# Tuning a nanobody against a Streptomyces gas vesicle protein

The target is a gas vesicle protein from Streptomyces, or possibly one domain of it.

Target sequence: MIGFVGWVLRRVVAEAERVYYDPATVQGELKALEEQLTSGLVDEAEFDRREDELLDRLAEVRRRNDGNGTA

The site is helical and rich in acidic side chains. Target residues E34, E44, D48, E51 and D52 supply negative charge, while L30, L37, F47 and L55 offer hydrophobic surface among them. The binder is a nanobody (VHH) of 122 residues, numbered sequentially along the chain rather than by an antibody scheme.

Starting design: QVQLVESGGGSAQPGGSLRLSCAVSGSIDGLRALGWFRQAPGKQRELVARIYAITGSINYADSVKGRFTISRDNGWNTVYLQSNSLKPEDSAVYYCNVKRRDSETGEVYDYWGQGTQVTVSS

Predicted complex (target, then binder):
């Protein structure tokens, strides 16, 4: 029972990490943010702040993907 | 510093075309977006078309979709707006815009040209 719960939790974490570190996920979020700016749902200052966060995440994604083959 | 110089404005008949150009000089490090806005007398400046540097996405105002095309050269030194099927409603001063992040301050700045007049006869 304890091993099954641990196994399930590891699978959930692994799937969340796969999605988080997928560059396409970050690109999709950037495009969605761009659409929010165009439609007036966010102003330019909010857009700049959120864009910076997504670009930092994209840089992290690229570093993780570059390092995955060295362990 | 970024400097922007627009050209290609002028007069057109309804249904006509104009090609606007914007020469971009200075540093483009940290480029976020490059595009065109316009402002008619008594109205707020509005987005016409924008290229997002990171994603490559292009967004158009609904009023110009299918009629206007934004493009740029490979070096980001020139941006173009091909304006087809012009209407009297398109009459405005058209401004080139660059948005970039200054690496020293971390701030994002907008840079604007002086504008070029487009007049479509009614």
């Amino acid at each position: 029972m304890i091993g099954f719960v641990g196994w399930v939790l590891r699978r959930v974490v692994a799937e969340a990490e796969r999605v988080y570190y997928d560059p396409a996920t970050v690109q999709g979020e950037l495009k969605a943010l761009e659409e929010q700016l165009t439609s007036g749902l966010v102003d330019e200052a909010e857009f700049d702040r959120r864009e910076d966060e997504l670009l930092d995440r994209l840089a992290e994604v690229r570093r993780r993907n570059d390092g995955n083959g060295t362990a | 510093q970024v400097q922007l110089v627009e050209s290609g404005g002028g007069s057109a008949q309804p249904g006509g075309s104009l090609r606007l150009s914007c020469a971009v000089s200075g540093s483009i490090d940290g480029l976020r977006a490059l595009g065109w806005f316009r402002q008619a007398p008594g109205k707020q400046r509005e987005l016409v078309a924008r290229i997002y540097a990171i994603t490559g996405s292009i967004n158009y105002a609904d009023s110009v979709k299918g009629r206007f095309t934004i493009s740029r050269d490979n070096g980001w030194n020139t941006v173009y707006l091909q304006s087809n099927s012009l209407k009297p409603e398109d009459s405005a001063v058209y401004y080139c815009n660059v948005k970039r992040r200054d690496s020293e301050t971390g701030e994002v700045y907008d840079y604007w040209g002086q504008g070029t007049q487009v007049t479509v006869s009614s």

At the outset, the binder's CDR1 places R32 against target E51, D52 and L55. CDR2 contributes R50, Y52, I54, T55, S57 and N59, and CDR3 adds K99 and V108 near target D48.

All structures and binding effects here are computed predictions, with no experimental measurement behind them. Each design is built from the current lead, the best so far, and compared with it. Mutations carry forward only when a design takes the lead.

## Design 1: R to D at position 50, Y to T at position 52

In the starting binder, R50 forms a salt bridge with target E44, and Y52 lies against target E34, L37 and F47. With both replaced, predicted binding is reduced. The variant cannot be placed reliably, so its contacts are unknown. An aspartate near E44 could be repelled, and threonine would cover less surface than an aromatic ring, but the two effects cannot be separated.

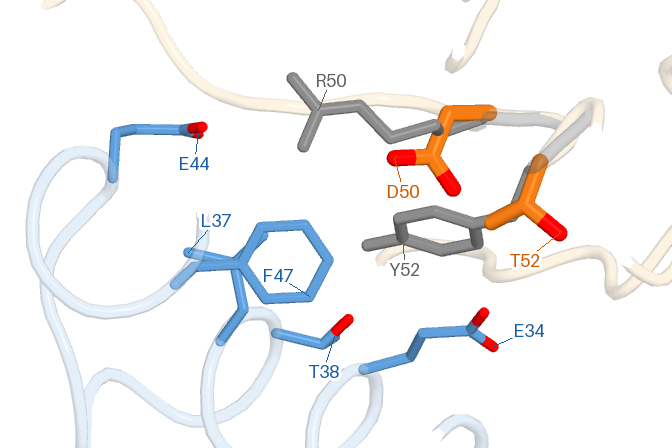
R to D at 50 and Y to T at 52, overlaid on the earlier pose, with old side chains gray, new ones orange, and target E34, L37, E44 and F47 blue. Dashes in these pictures mark polar contacts in a single prediction; only those that persist from model to model count as bonds in the text.

## Design 2: R to H at position 50, S to T at position 57

Here the binder's R50, partner of target E44, changes along with S57, which hydrogen bonds to target E34. The design is inferior by the score, and its binding geometry is uncertain. Histidine is shorter than arginine and mostly neutral, while threonine adds a methyl group that might misalign the hydroxyl. Either could contribute.

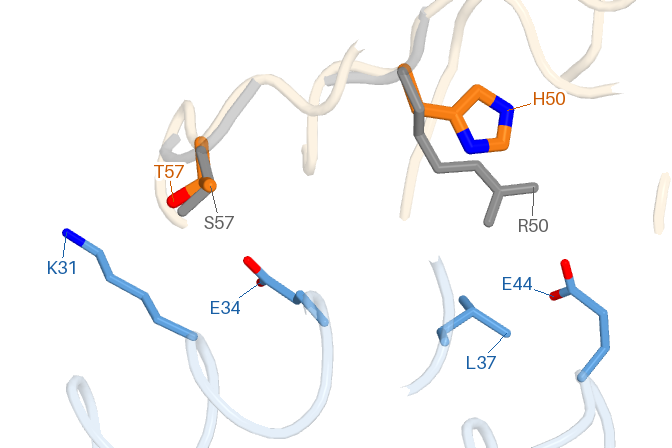
R to H at 50 and S to T at 57, overlaid on the earlier pose near target K31, E34, L37 and E44.

## Design 3: T to V at position 55, R to Q at position 101

Binder T55 nestles against target L30, K31 and E34 and hydrogen bonds to E34, whereas R101 in CDR3 only grazes target D52. Predicted affinity decreases, and no dependable model of the complex emerges. Valine has threonine's shape without its hydroxyl, and glutamine removes a positive charge near an acidic surface, so both are plausible costs.

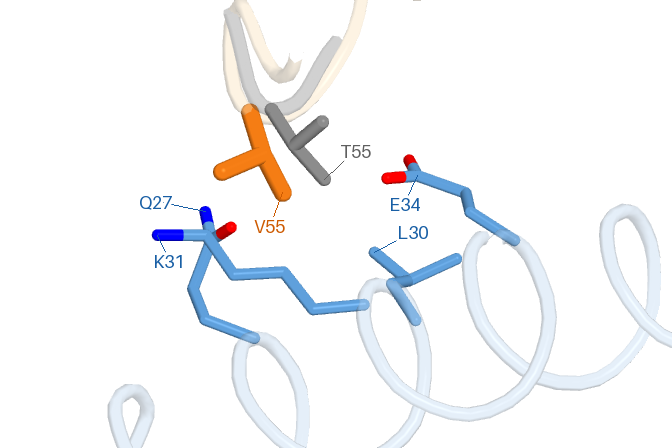
T to V at 55, superimposed on the earlier pose beside target Q27, L30, K31 and E34.

## Design 4: R to Y at position 101

This time only the binder's R101, with its marginal contact to target D52, is replaced. Predicted binding is essentially unchanged, and the starting design remains the current lead. The tyrosine rests on target L55 and hydrogen bonds to the backbone of target A59, but binder N59 loses its hydrogen bond to target T38. The gains and losses may roughly cancel.

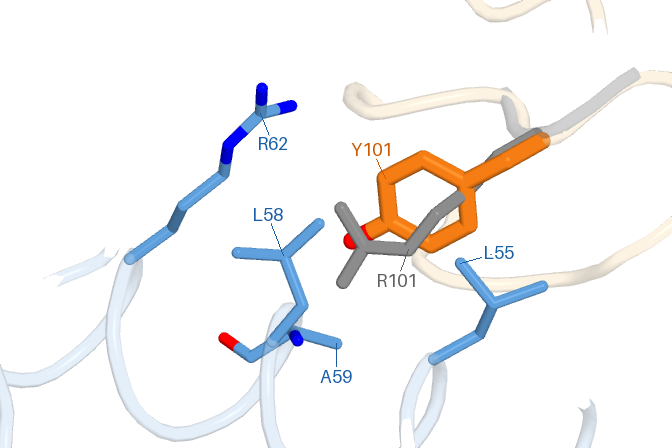
R to Y at 101 near target L55, L58, A59 and R62, with the old binder laid onto the new pose.

## Design 5: Y to R at position 52, T to I at position 55

Both binder residues touch target E34, with Y52 also covering target L37 and F47, and T55 meeting target L30 and K31. The pair of mutations reduces predicted binding. There is no trustworthy pose to read contacts from. Arginine may be a poor substitute for a ring on this hydrophobic patch, even on an acidic target, and isoleucine cannot make threonine's hydrogen bond.

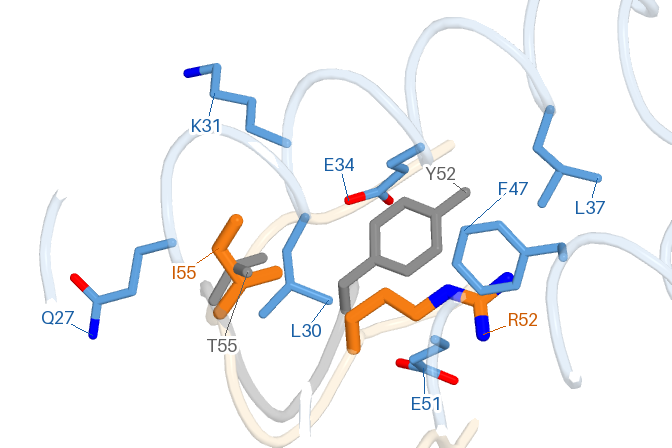
Y to R at 52 and T to I at 55, with target L30, K31, E34, L37 and F47.

## Design 6: Y to W at position 52

The binder's tyrosine over target E34, L37 and F47 becomes a larger aromatic residue. Predicted affinity increases, making this the current lead. W52 contacts the same target residues, and its broader indole probably covers them more fully. Binder R50 loses its salt bridge to target E44, evidently a tolerable loss here. As the only mutation, the tryptophan can take the credit.

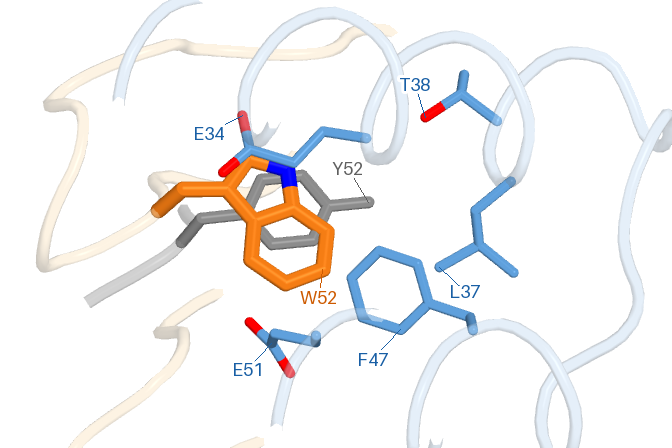
Y to W at 52, with target E34, L37, T38, F47 and E51.

## Design 7: N to H at position 59, K to R at position 99

In the current lead, binder N59 touches and hydrogen bonds to target T38, while K99 forms salt bridges with target E44 and D48. By the score, the variant is inferior. H59 stays against T38 without the hydrogen bond, and R99 pairs only with D48. Either loss could explain the result. Keeping a charge does not guarantee keeping its partners.

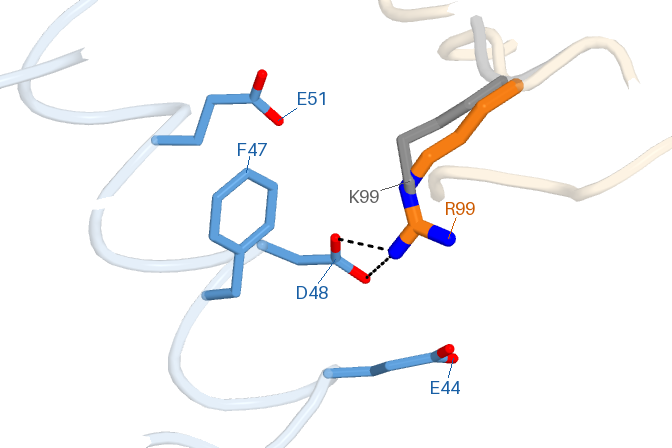
K to R at 99, with target E44, F47, D48 and E51.

## Design 8: I to V at position 54, R to N at position 101

Binder I54 leans on target L55, and in the current lead R101 makes a salt bridge with target D56. This design is superior by the score, and both mutations carry forward alongside W52. V54 keeps the L55 contact and its backbone hydrogen bonds to target Q27, while N101 has no persistent partner. The smaller valine may let CDR2 settle closer, but the contacts do not clearly explain the gain, and neither mutation is tested alone.

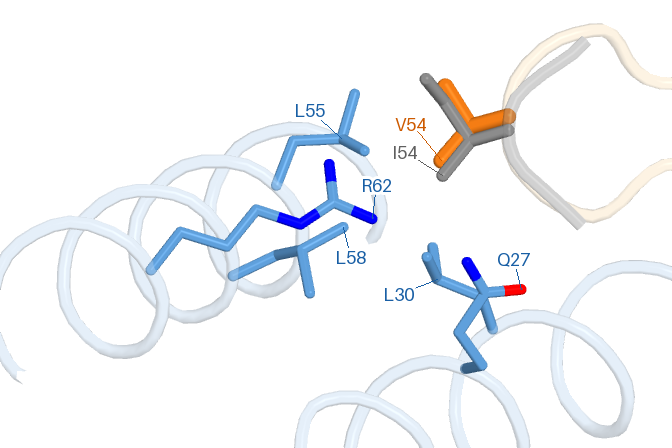
I to V at 54, with target Q27, L30, L55, L58 and R62.

## Design 9: N to D at position 59

The binder's N59 sits against target T38 and hydrogen bonds to it. Swapping its amide for a carboxylate decreases predicted affinity. D59 retains the hydrogen bond but loses the close packing. A likely further cost is the negative charge brought near target E34 and E35.

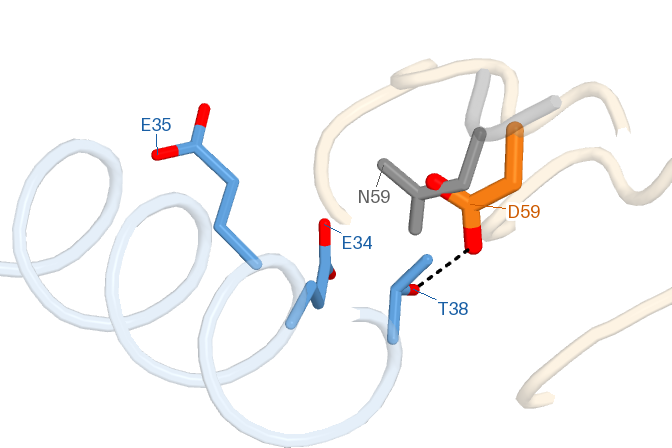
N to D at 59, with target E34, E35 and T38.

## Design 10: N to K at position 101, D to H at position 110

Neither of these CDR3 residues holds a stable contact with the target in the current lead. Predicted binding is improved, and the design takes the lead with both mutations. K101 forms a salt bridge with target D52, and H110 just brushes target E44. Adding a positive charge and removing a negative one should both suit this acidic surface, though their shares of the gain are unknown.

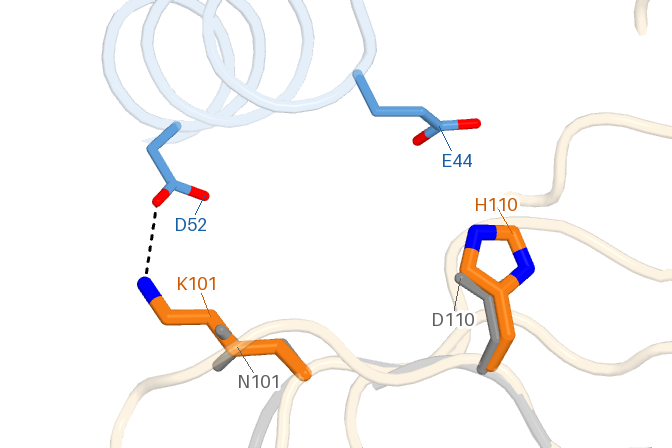
N to K at 101 and D to H at 110, with target E44 and D52.

## Design 11: V to R at position 54, T to I at position 55

Binder V54 contacts target L55, and its neighbor T55 lies against target L30, K31 and E34, hydrogen bonding to the last. Predicted affinity decreases sharply, and the binder's placement becomes unreliable. A long, charged arginine may fit badly among the target's leucines, while isoleucine adds bulk and removes the hydroxyl that serves E34.

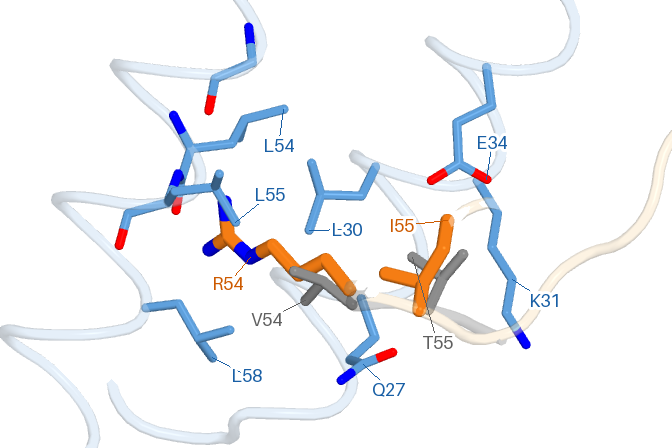
V to R at 54 and T to I at 55, overlaid on the earlier pose near target L30, K31, E34, L55 and L58.

## Design 12: V to I at position 54, T to V at position 55

The same binder pair changes again: V54, on target L55, reverts to isoleucine, and T55, bonded to target E34, trades its hydroxyl for a methyl group. The result is inferior by the score. I54 still touches L55, and V55 keeps target L30 and K31 but loses E34 altogether. Binder S57 gains a contact with K31. The missing hydrogen bond is a reasonable suspect, although the reversion could also matter.

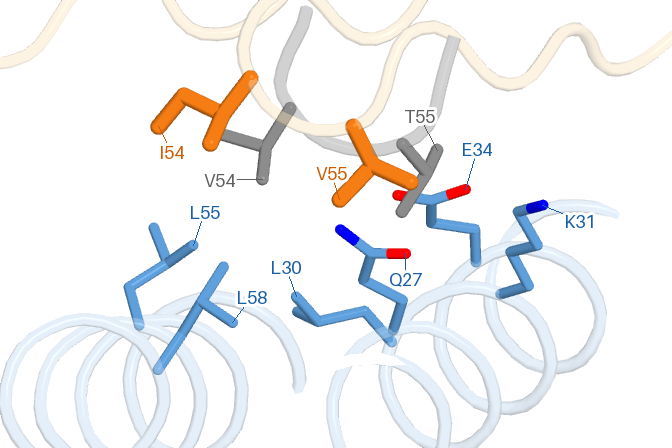
V to I at 54 and T to V at 55, with target L30, K31, E34 and L55.

## Design 13: K to Y at position 99

Binder K99 bridges the carboxylates of target E44 and D48. With tyrosine there, predicted binding is greatly reduced. Y99 lies against target F47 and hydrogen bonds to target E51, but the salt bridges are gone, as is the hydrogen bond from binder S57 to target E34. This single mutation suggests that the lysine's charge pairing is worth much more than the ring's new contacts.

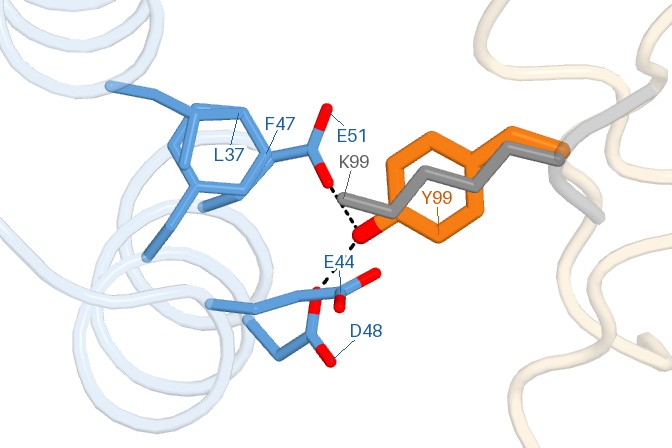
K to Y at 99, with target L37, E44, F47, D48 and E51.

## Design 14: K to Y at position 99, V to Q at position 108

The binder's K99, paired with target E44 and D48, now changes together with V108, which rests on D48. Predicted affinity decreases relative to the current lead. Y99 touches and hydrogen bonds to target E51, and Q108 does likewise with D48.

Other contacts shift too. Binder R32 gains a salt bridge to target E34 and loses the one to D52, binder K101 gains bridges to target D48 and E51, and binder V54 leaves target L55. The drop is milder than with Y99 alone, so Q108 may compensate in part, directly or through this rearrangement.

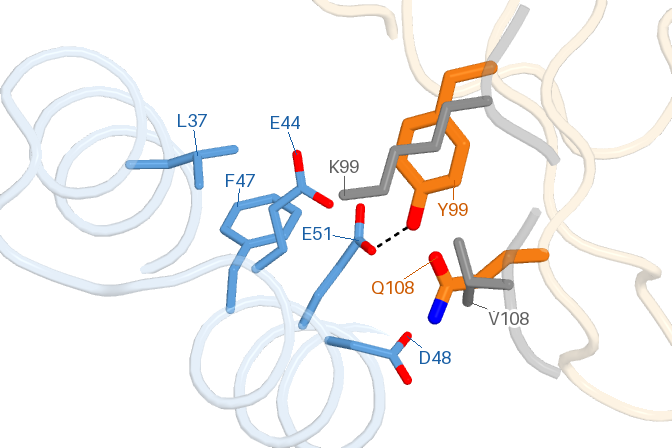
K to Y at 99 and V to Q at 108, with target E44, F47, D48 and E51.

## Design 15: T to V at position 55, N to T at position 59

These CDR2 residues both combine packing with hydrogen bonding, T55 at target E34 and N59 at target T38. The design is far inferior by the score, and its pose is too uncertain to interpret. Valine cannot hydrogen bond through its side chain, and threonine may be too short to replace asparagine, so CDR2 could be loosened at both places.

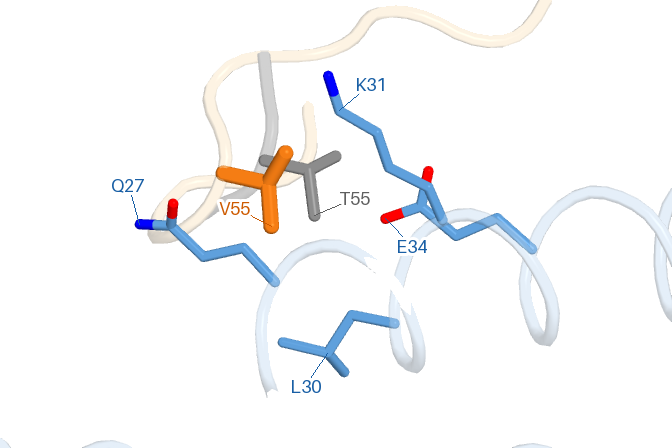
T to V at 55, with target Q27, L30, K31 and E34.

## Design 16: R to I at position 32, S to T at position 57

Binder R32 lies along target E51 and L55 and forms salt bridges with E51 and D52, while S57 hydrogen bonds to target E34. Predicted affinity decreases steeply, with no well-defined complex to inspect. Isoleucine cannot make those salt bridges, which offers a likely explanation. However, T57 also appears in the inferior design 2 and may share the responsibility.

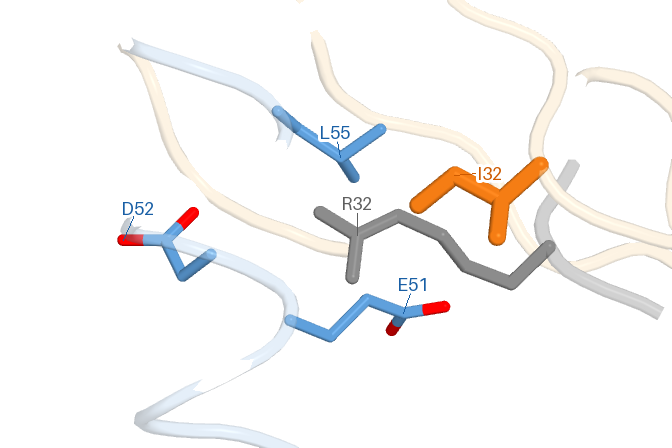
R to I at 32, with target E51, D52 and L55.

## The final design

The best overall is design 10, which is far superior to the start by the score. It carries Y to W at position 52, I to V at position 54, R to K at position 101 (by way of asparagine) and D to H at position 110. Confidence in its predicted interface is moderate.

Final sequence: QVQLVESGGGSAQPGGSLRLSCAVSGSIDGLRALGWFRQAPGKQRELVARIWAVTGSINYADSVKGRFTISRDNGWNTVYLQSNSLKPEDSAVYYCNVKRKDSETGEVYHYWGQGTQVTVSS

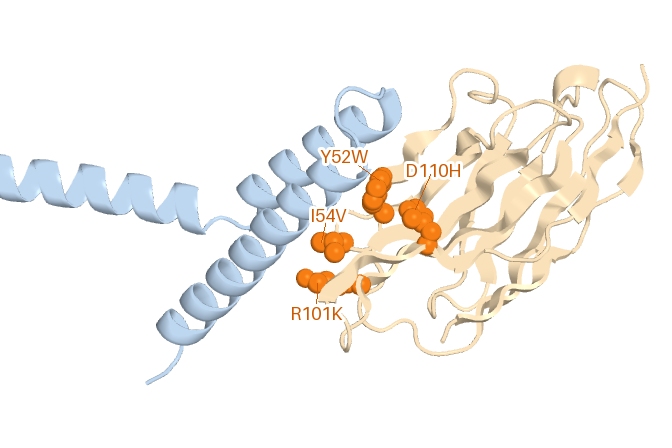
The whole final complex, with the target pale blue, the binder pale orange and side chains that differ from the start as orange spheres.

## What this target wants from a binder

The predictions favor positive side chains placed against the target's acidic stretch: binder R32 at target E51 and D52, K99 at target E44 and D48, and K101 at target D52. The evidence is clearest for K99, where tyrosine alone is very costly. Position 101 is more forgiving, since tyrosine is tolerated and both asparagine and lysine appear in improved designs. Nearby, the best design keeps V108 against target D48 and has histidine in place of an acid at 110.

In CDR2, the predictions favor a large aromatic residue at 52 over target L37 and F47, with tryptophan ahead of tyrosine, and a compact hydrophobic residue at 54 against target L55. Small polar side chains complete the interface, with T55 and S57 hydrogen bonding to target E34, and N59 to target T38.

The changes to avoid are adding acidic residues at the interface, giving up the ring at 52, and removing the charge at 99 or, probably, at 32. Every design that replaces T55 with a purely hydrophobic residue also has lower predicted affinity, though each carries a second mutation. On this surface, a substitution of similar shape or charge is best judged by whether it keeps the original hydrogen bonds and salt bridges.